Student: The target is a gamma carbonic anhydrase family protein from Euryarchaeota, possibly just one domain.

Target: MKKPIIHESVFVSKNALIIGDVEIKANSSVWPFASIRGDTGKIRIGRYTNIQDNVSIHEKVSIGDFVSVGHNAVVHGCEIGNNVIIGIHATVMDNAKIGKNCIIGAKALITEGKEIPDNSLVLGVPGKIVKTLDEEWHKKIRENADIYYELSRKYIKGEYNESV

Starting minibinder, 87 residues: GKPDPNASPKAKAELNMVQIEREVIVEAAEERSATPEEAYEWASKHPGESLSDDVIREILKANGLTAKDAHDNMLGEGSYDRYLASQ

Structure prediction before any mutation:
Amino acid sequence: MKKPIIHESVFVSKNALIIGDVEIKANSSVWPFASIRGDTGKIRIGRYTNIQDNVSIHEKVSIGDFVSVGHNAVVHGCEIGNNVIIGIHATVMDNAKIGKNCIIGAKALITEGKEIPDNSLVLGVPGKIVKTLDEEWHKKIRENADIYYELSRKYIKGEYNESV
Amino acid sequence: GKPDPNASPKAKAELNMVQIEREVIVEAAEERSATPEEAYEWASKHPGESLSDDVIREILKANGLTAKDAHDNMLGEGSYDRYLASQ
Repeated sequence: MKKPIIHESVFVSKNALIIGDVEIKANSSVWPFASIRGDTGKIRIGRYTNIQDNVSIHEKVSIGDFVSVGHNAVVHGCEIGNNVIIGIHATVMDNAKIGKNCIIGAKALITEGKEIPDNSLVLGVPGKIVKTLDEEWHKKIRENADIYYELSRKYIKGEYNESV
Repeated sequence: GKPDPNASPKAKAELNMVQIEREVIVEAAEERSATPEEAYEWASKHPGESLSDDVIREILKANGLTAKDAHDNMLGEGSYDRYLASQ
């Protein structure tokens, strides 16, 4: 089994699990109890992307730059473009493709094989496109990723104590 | 409880993402509504944020509230006006 390749700038919580064929690019962060398991498919995670608490990533997955994957989300066998928010507790299923500059709402379900165009707000179970997002929202998505990047720098510097 | 003004940077980052989602949902509802009743109907049919969906629906339904009132009740007084000023 291949060992993960994680850029030295990436914050990885001591309570996260990263196994197998996983590559994580610069300035990303992996938060407590995230599980990223590249044992049956390769996982590629871009730059300035945050994988929040308790997120599960499994099977072949590609995640772009400036992506925020919210607490308890499931990202399974899919592709996610740049500058995306995956809402808290959302689920993205096998062979789904999420375009750039999207917001996937909390608890939304992106069903197998679903293709979400760029600039989409998706809500519900099953997920439905309810709005096209303009540049104002693209900037807000980017700002959220930037906030998590800055937070990760504080964690790397030891400004917060993780419990043992 | 009430928001802690001394909340950690991690807690503030998490609130920012929730705030973005709430604001975009309010904007989507406003684009589709001519009346509070129409806004409520639209919001009730879009349950993607189940945590806030019932709250938004109840606020609009119980009080005949505008998008401003729903926004201010959830995100704090003046939040809707600050939102509009940023358009």

Where is the site?

Tutor: The binder's first helix lies along target strands and loops bearing Ile85, Leu121 and His71, beside a helical stretch from Trp137 to Tyr155. All structures and effects on binding here are computed, not measured, with a model scoring each interface.

Student: Take E14G+E31Q+R32M+E49P. Glu14 hydrogen-bonds to target His71, Glu31 forms a salt bridge with target Lys131, and Arg32 bonds to the target's Val130 backbone. Glu49 has no stable partner.

Tutor: This mutant is inferior by the score, and the model cannot place it reliably. Lost polar links or a helix loosened by glycine could be responsible.

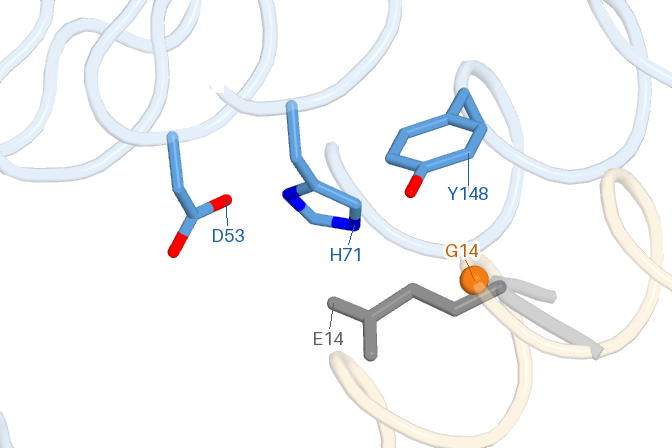
E14G near target Asp53, His71 and Tyr148, with the old side chain gray, the new orange and target residues blue. Throughout, dashed lines are the polar contacts of just the one model drawn; the description keeps to bonds found in a majority of the models.

Student: What about V24A+E30R? Val24 sits against target Ile103, Leu121, Lys131 and Trp137, while Glu30 makes no lasting contact.

Tutor: The score rates it superior, so it becomes the baseline. Ala24 keeps Leu121 and Trp137, Arg30 stays free, and binder Met17 trades target Gly87 for Ile88. A smaller side chain may let the helix settle, though Arg30 could also contribute.

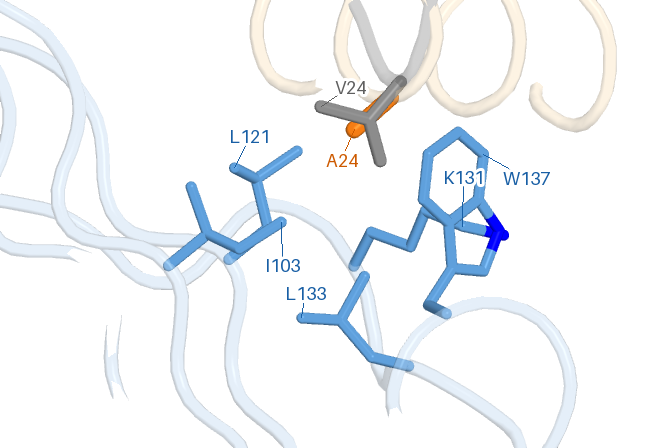
V24A among target Ile103, Leu121, Lys131, Leu133 and Trp137.

Student: And G1S+N73D? Neither original residue engages the target.

Tutor: It is level with the baseline, which stays. Both replacements also remain unengaged, and binder His46 loses target Leu123 at no evident cost.

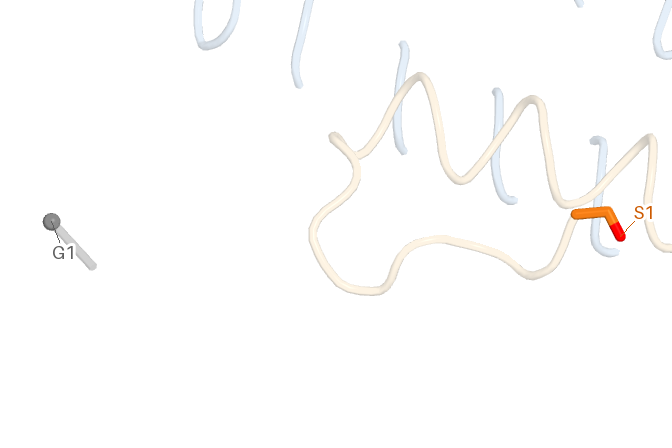
G1S, with the old binder laid onto the new pose and no target residue near enough to draw.

Student: In P9K+E31S, Pro9 starts against target Tyr160, and Glu31 is paired with Lys131.

Tutor: That is inferior, with no dependable bound arrangement. Serine cannot form the salt bridge, and lysine lacks proline's rigid ring; either might matter.

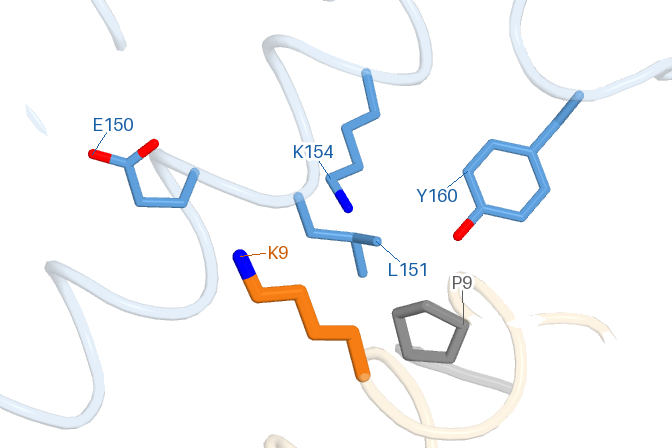
P9K near target Glu150, Leu151, Lys154 and Tyr160.

Student: Q19E+R22M+P47L+R57Q changes four residues without steady target partners. How does it fare?

Tutor: It is superior by the score, and all four mutations enter the baseline. The replacements find no partners either, so contacts do not explain the gain. The binder's own fold or reduced positive charge might.

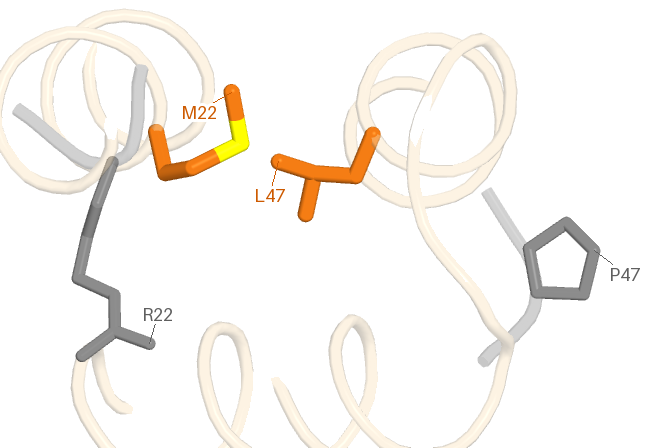
P47L and R22M, with the old binder laid onto the new pose and no target residue within drawing range.

Student: Consider P9F+E27I+A28E+H46D. On the target, Pro9 meets Tyr160, Glu27 bonds to Lys131 and Trp137, Ala28 adjoins Lys131, and His46 rests on Leu123.

Tutor: The mutant is far inferior, and its placement is uncertain. Charged aspartate beside a leucine, or added bulk at 9 and 28, are plausible but untested causes.

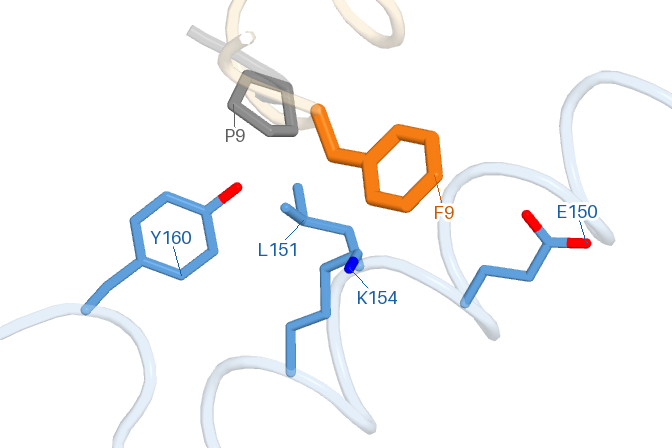
P9F beside target Glu150, Leu151, Lys154 and Tyr160.

Student: What of M17L+E21S+R32Y? Met17 nestles among target Gly70, Ile85, Ile88 and Asn144. Glu21 bonds to the target backbone at Ala106, and Arg32 at Val130.

Tutor: By the score it is far inferior, with no trustworthy pose. Branched leucine may fit poorly where flexible methionine lies, but two hydrogen-bonding side chains change as well.

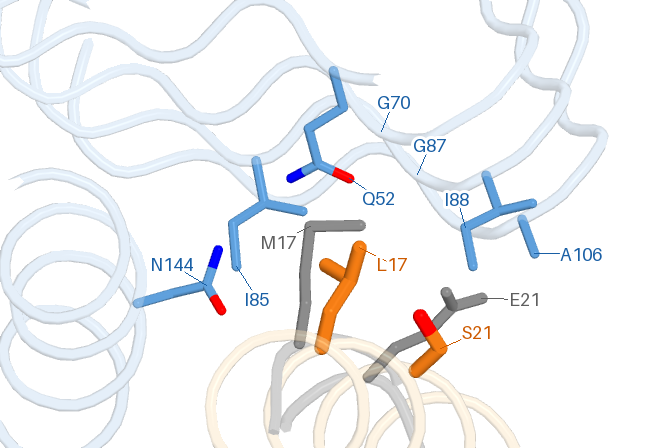
M17L and E21S near target Gln52, Gly70, Ile85, Gly87, Ile88, Ala106 and Asn144.

Student: Then A13L+E14D+E23Y? Ala13 touches target Tyr148, Glu14 touches His71, and Glu23 lies on Trp137 while pairing with Lys140.

Tutor: It comes out inferior. Leu13 has no steady contact, Asp14 only grazes target Ile147, and Tyr23 keeps just Trp137. Binder Lys10 and Asn16 lose contacts too, suggesting that leucine's bulk may displace this end of the helix.

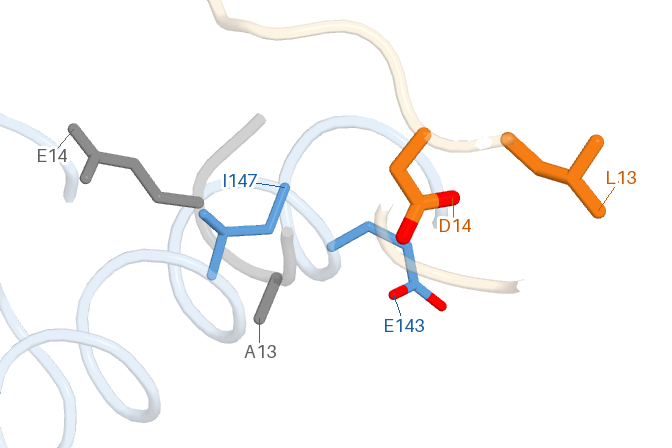
A13L and E14D near target Glu143 and Ile147, with the old binder laid onto the new pose.

Student: How about W42F+D54P+N73D? Trp42 covers target Leu123 and Val130, and the other two have no regular partner.

Tutor: This one is far superior, and all three mutations carry forward. Phe42 keeps both contacts. Binder Ser52 now hydrogen-bonds to target Lys107, and binder Asp53 to target His89. Pro54 may stiffen the start of the third helix and position those neighbours, but no mutant isolates it.

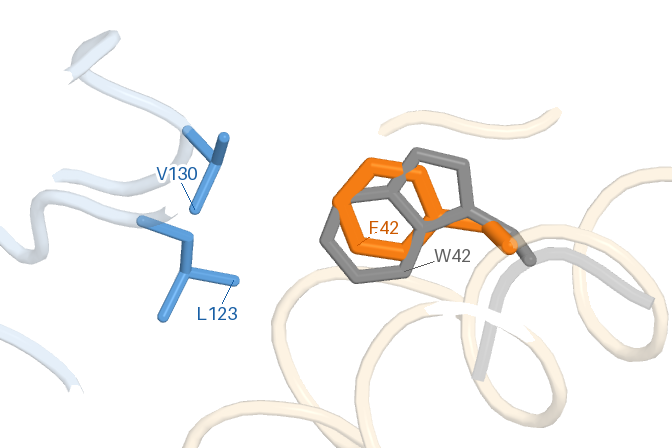
W42F beside target Leu123 and Val130.

Student: Take K10H+I20V+R32K. Lys10 lies against target Trp31 and Leu151 and pairs with target Asp53. Ile20 meets Ile85, Trp137, Lys140 and Asn144, and Arg32 bonds to Val130.

Tutor: The score finds it far inferior. His10 gives up Trp31 and the salt bridge, though it bonds to target Tyr155. Val20 loses Asn144, and Lys32 merely brushes Val130. Shorter side chains may simply fall short of their partners.

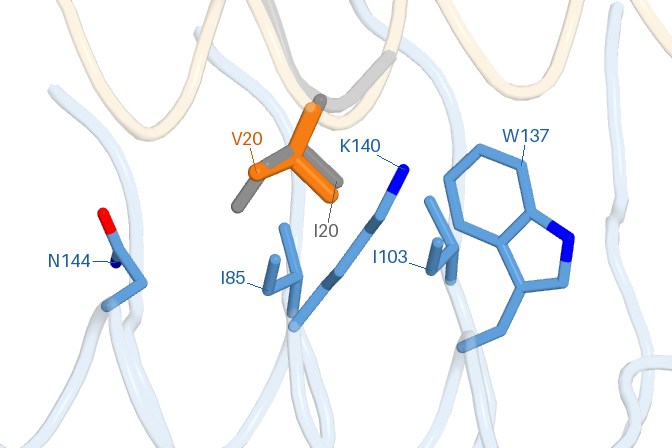
I20V among target Ile85, Ile103, Trp137, Lys140 and Asn144.

Student: And K10M+A13V+E14N+E27I? Lys10 has those same partners, Ala13 meets Tyr148, Glu14 bonds to His71 near the like-charged target Asp53, and Glu27 holds Lys131 and Trp137.

Tutor: It roughly ties, so the baseline stands. Met10 touches target Trp31, Leu151 and Tyr155, while Val13 adds Ile147 and Leu151. Asn14 bonds to Tyr148, and Ile27 retains Trp137. Extra nonpolar contact and relief of repulsion may offset the lost salt bridges.

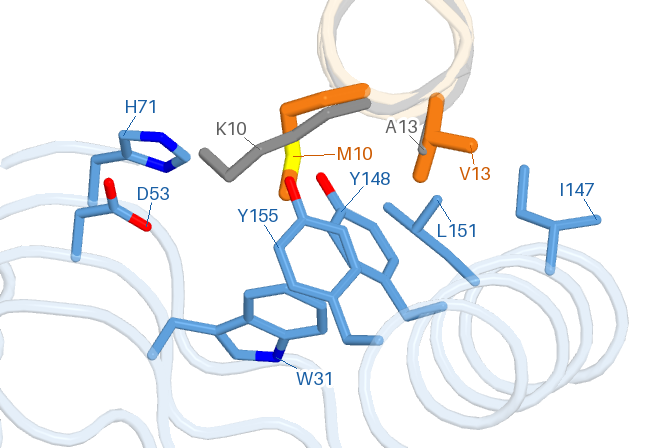
K10M and A13V near target Trp31, Asp53, His71, Ile147, Tyr148, Leu151 and Tyr155.

Student: In P9N+I25F+E49R+V55I, Pro9 starts on target Tyr160 and Ile25 on Leu123. Glu49 has a backbone hydrogen bond with Lys107, and Val55 contacts His71, Ile88 and His89.

Tutor: It is far inferior, and the model settles on no reliable complex. Larger residues may crowd 25 and 55, or arginine may repel Lys107. Replacing Pro9 again accompanies an uncertain pose, though never as a lone mutation.

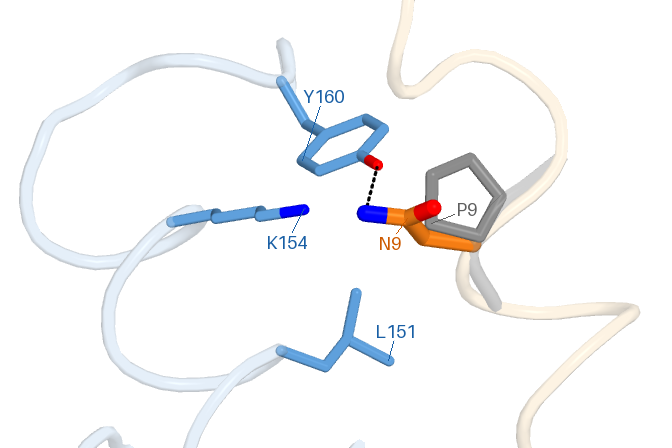
P9N near target Leu151, Lys154 and Tyr160.

Student: What does V18K+E23M do? Val18 skims target Ile88, and Glu23 has Trp137 and its bridge to Lys140.

Tutor: The result is far inferior by the score. Met23 touches both partners without the charge pairing, and Lys18 finds none. Binder Met17 loses Ile88, Phe42 loses Leu123, and Glu49 loses Lys107. A charge near hydrophobic Ile88 may unsettle the fit.

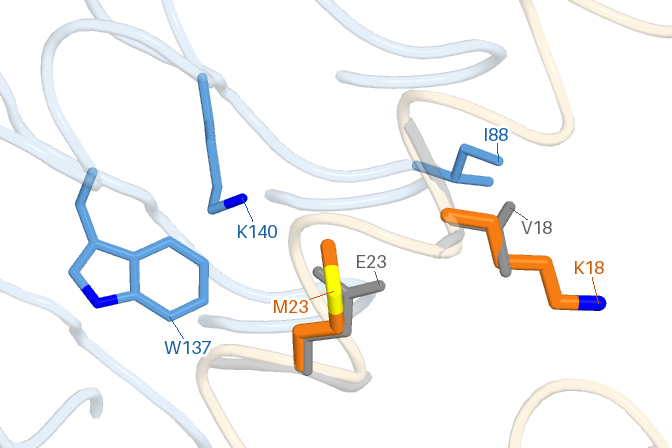
E23M and V18K near target Ile88, Trp137 and Lys140.

Student: Consider K10E+A24Y+D53L. Lys10 pairs with the target's Asp53, Ala24 touches Leu121 and Trp137, and the binder's Asp53 engages target His89 and Lys107.

Tutor: That mutant ranks far inferior. Glu10 puts negative charge near target Asp53, and Leu53 disengages. Tyr24 reaches additional target residues, including Ile103 and Leu123, but binder Ile20 loses Trp137 and Lys140. The ring may wedge the helix away, so more contacts need not help.

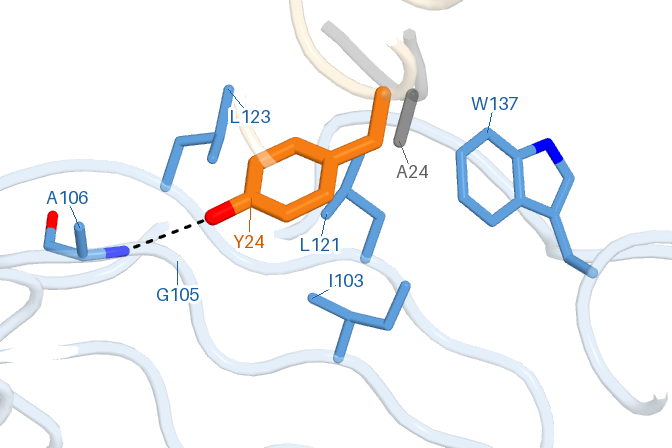
A24Y among target Ile103, Gly105, Ala106, Leu121, Leu123 and Trp137.

Student: What about E14D+E23W+F42Y+D53E? Glu14 bonds to target His71, Glu23 to Lys140, and binder Asp53 to His89, while Phe42 covers Leu123 and Val130.

Tutor: The score is essentially unchanged, and the baseline remains. Asp14 bonds to His71 and Tyr148, and Glu53 keeps His89 while adding Ile88. Trp23 and Tyr42 make only glancing contact. Gains may balance losses, and the Lys140 bridge appears dispensable here.

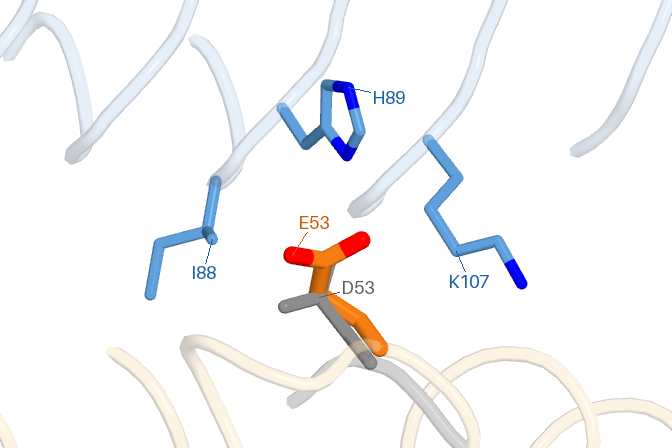
D53E beside target Ile88, His89 and Lys107.

Student: And A13M+I20F+I59L? Ala13 meets target Tyr148, Ile20 sits among Ile85, Trp137, Lys140 and Asn144, and Ile59 grazes Ile88.

Tutor: It is inferior by the score. Met13 swaps Tyr148 for Ile147 and Leu151, Phe20 keeps only Lys140, and Leu59 brushes His71 and Ile88. Binder Met17 loses Ile88. The ring at 20 is probably too large for isoleucine's niche.

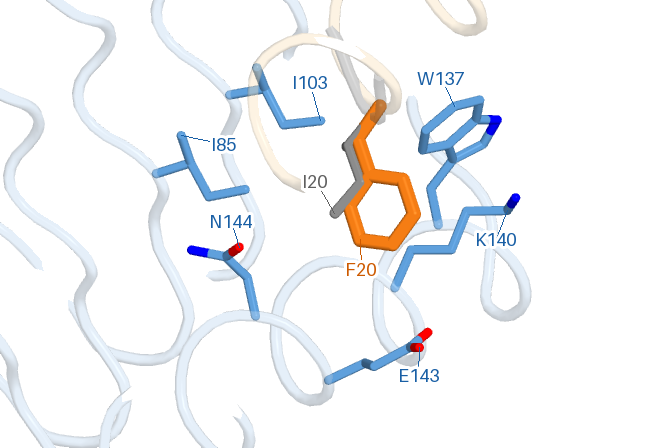
I20F near target Ile85, Ile103, Trp137, Lys140, Glu143 and Asn144.

Student: Which design is best overall?

Tutor: The baseline carrying Q19E+R22M+V24A+E30R+W42F+P47L+D54P+R57Q+N73D. It is far superior to the start by the score, and its interface is predicted with confidence.

Final sequence: GKPDPNASPKAKAELNMVEIEMEAIVEAARERSATPEEAYEFASKHLGESLSDPVIQEILKANGLTAKDAHDDMLGEGSYDRYLASQ

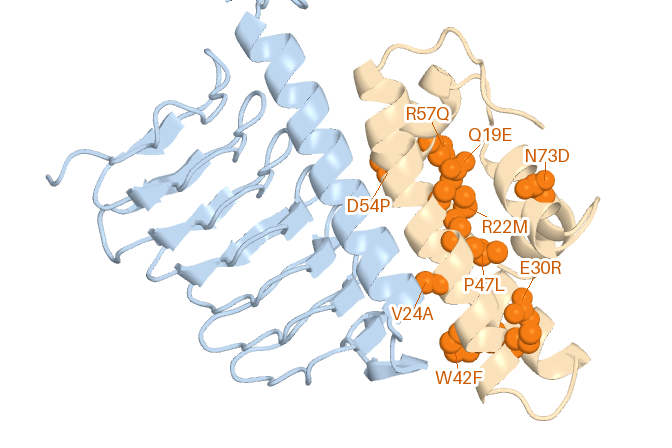
The whole final complex, with the target pale blue, the binder pale orange and side chains that differ from the start as orange spheres.

Student: What does this target want from a binder?

Tutor: Since mutations come in groups, each preference is an inference. The predictions favor a closely fitted first helix: Met17 and Ile20 around target Ile85, small Ala24 against Leu121 and Trp137, and alanine or valine at 13 by Tyr148. Position 10 suits long, flexible lysine or methionine reaching target Trp31, while 14 tolerates acidic or amide side chains.

They also favor keeping Pro9 by target Tyr160, Glu21 and Arg32 for bonds to the target backbone, and Glu31 for Lys131. The salt bridges from 23 and 27 look negotiable. Beyond that helix, the best design has Phe42 over target Leu123 and Val130, Ser52 bonded to Lys107, and an acidic residue at 53 for His89, followed by Pro54 and Val55.

The predictions argue against bulky residues at binder positions 13 and 24, resizing Ile20, negative charge at 10, lysine at 18, and a hydrophobic residue at 53.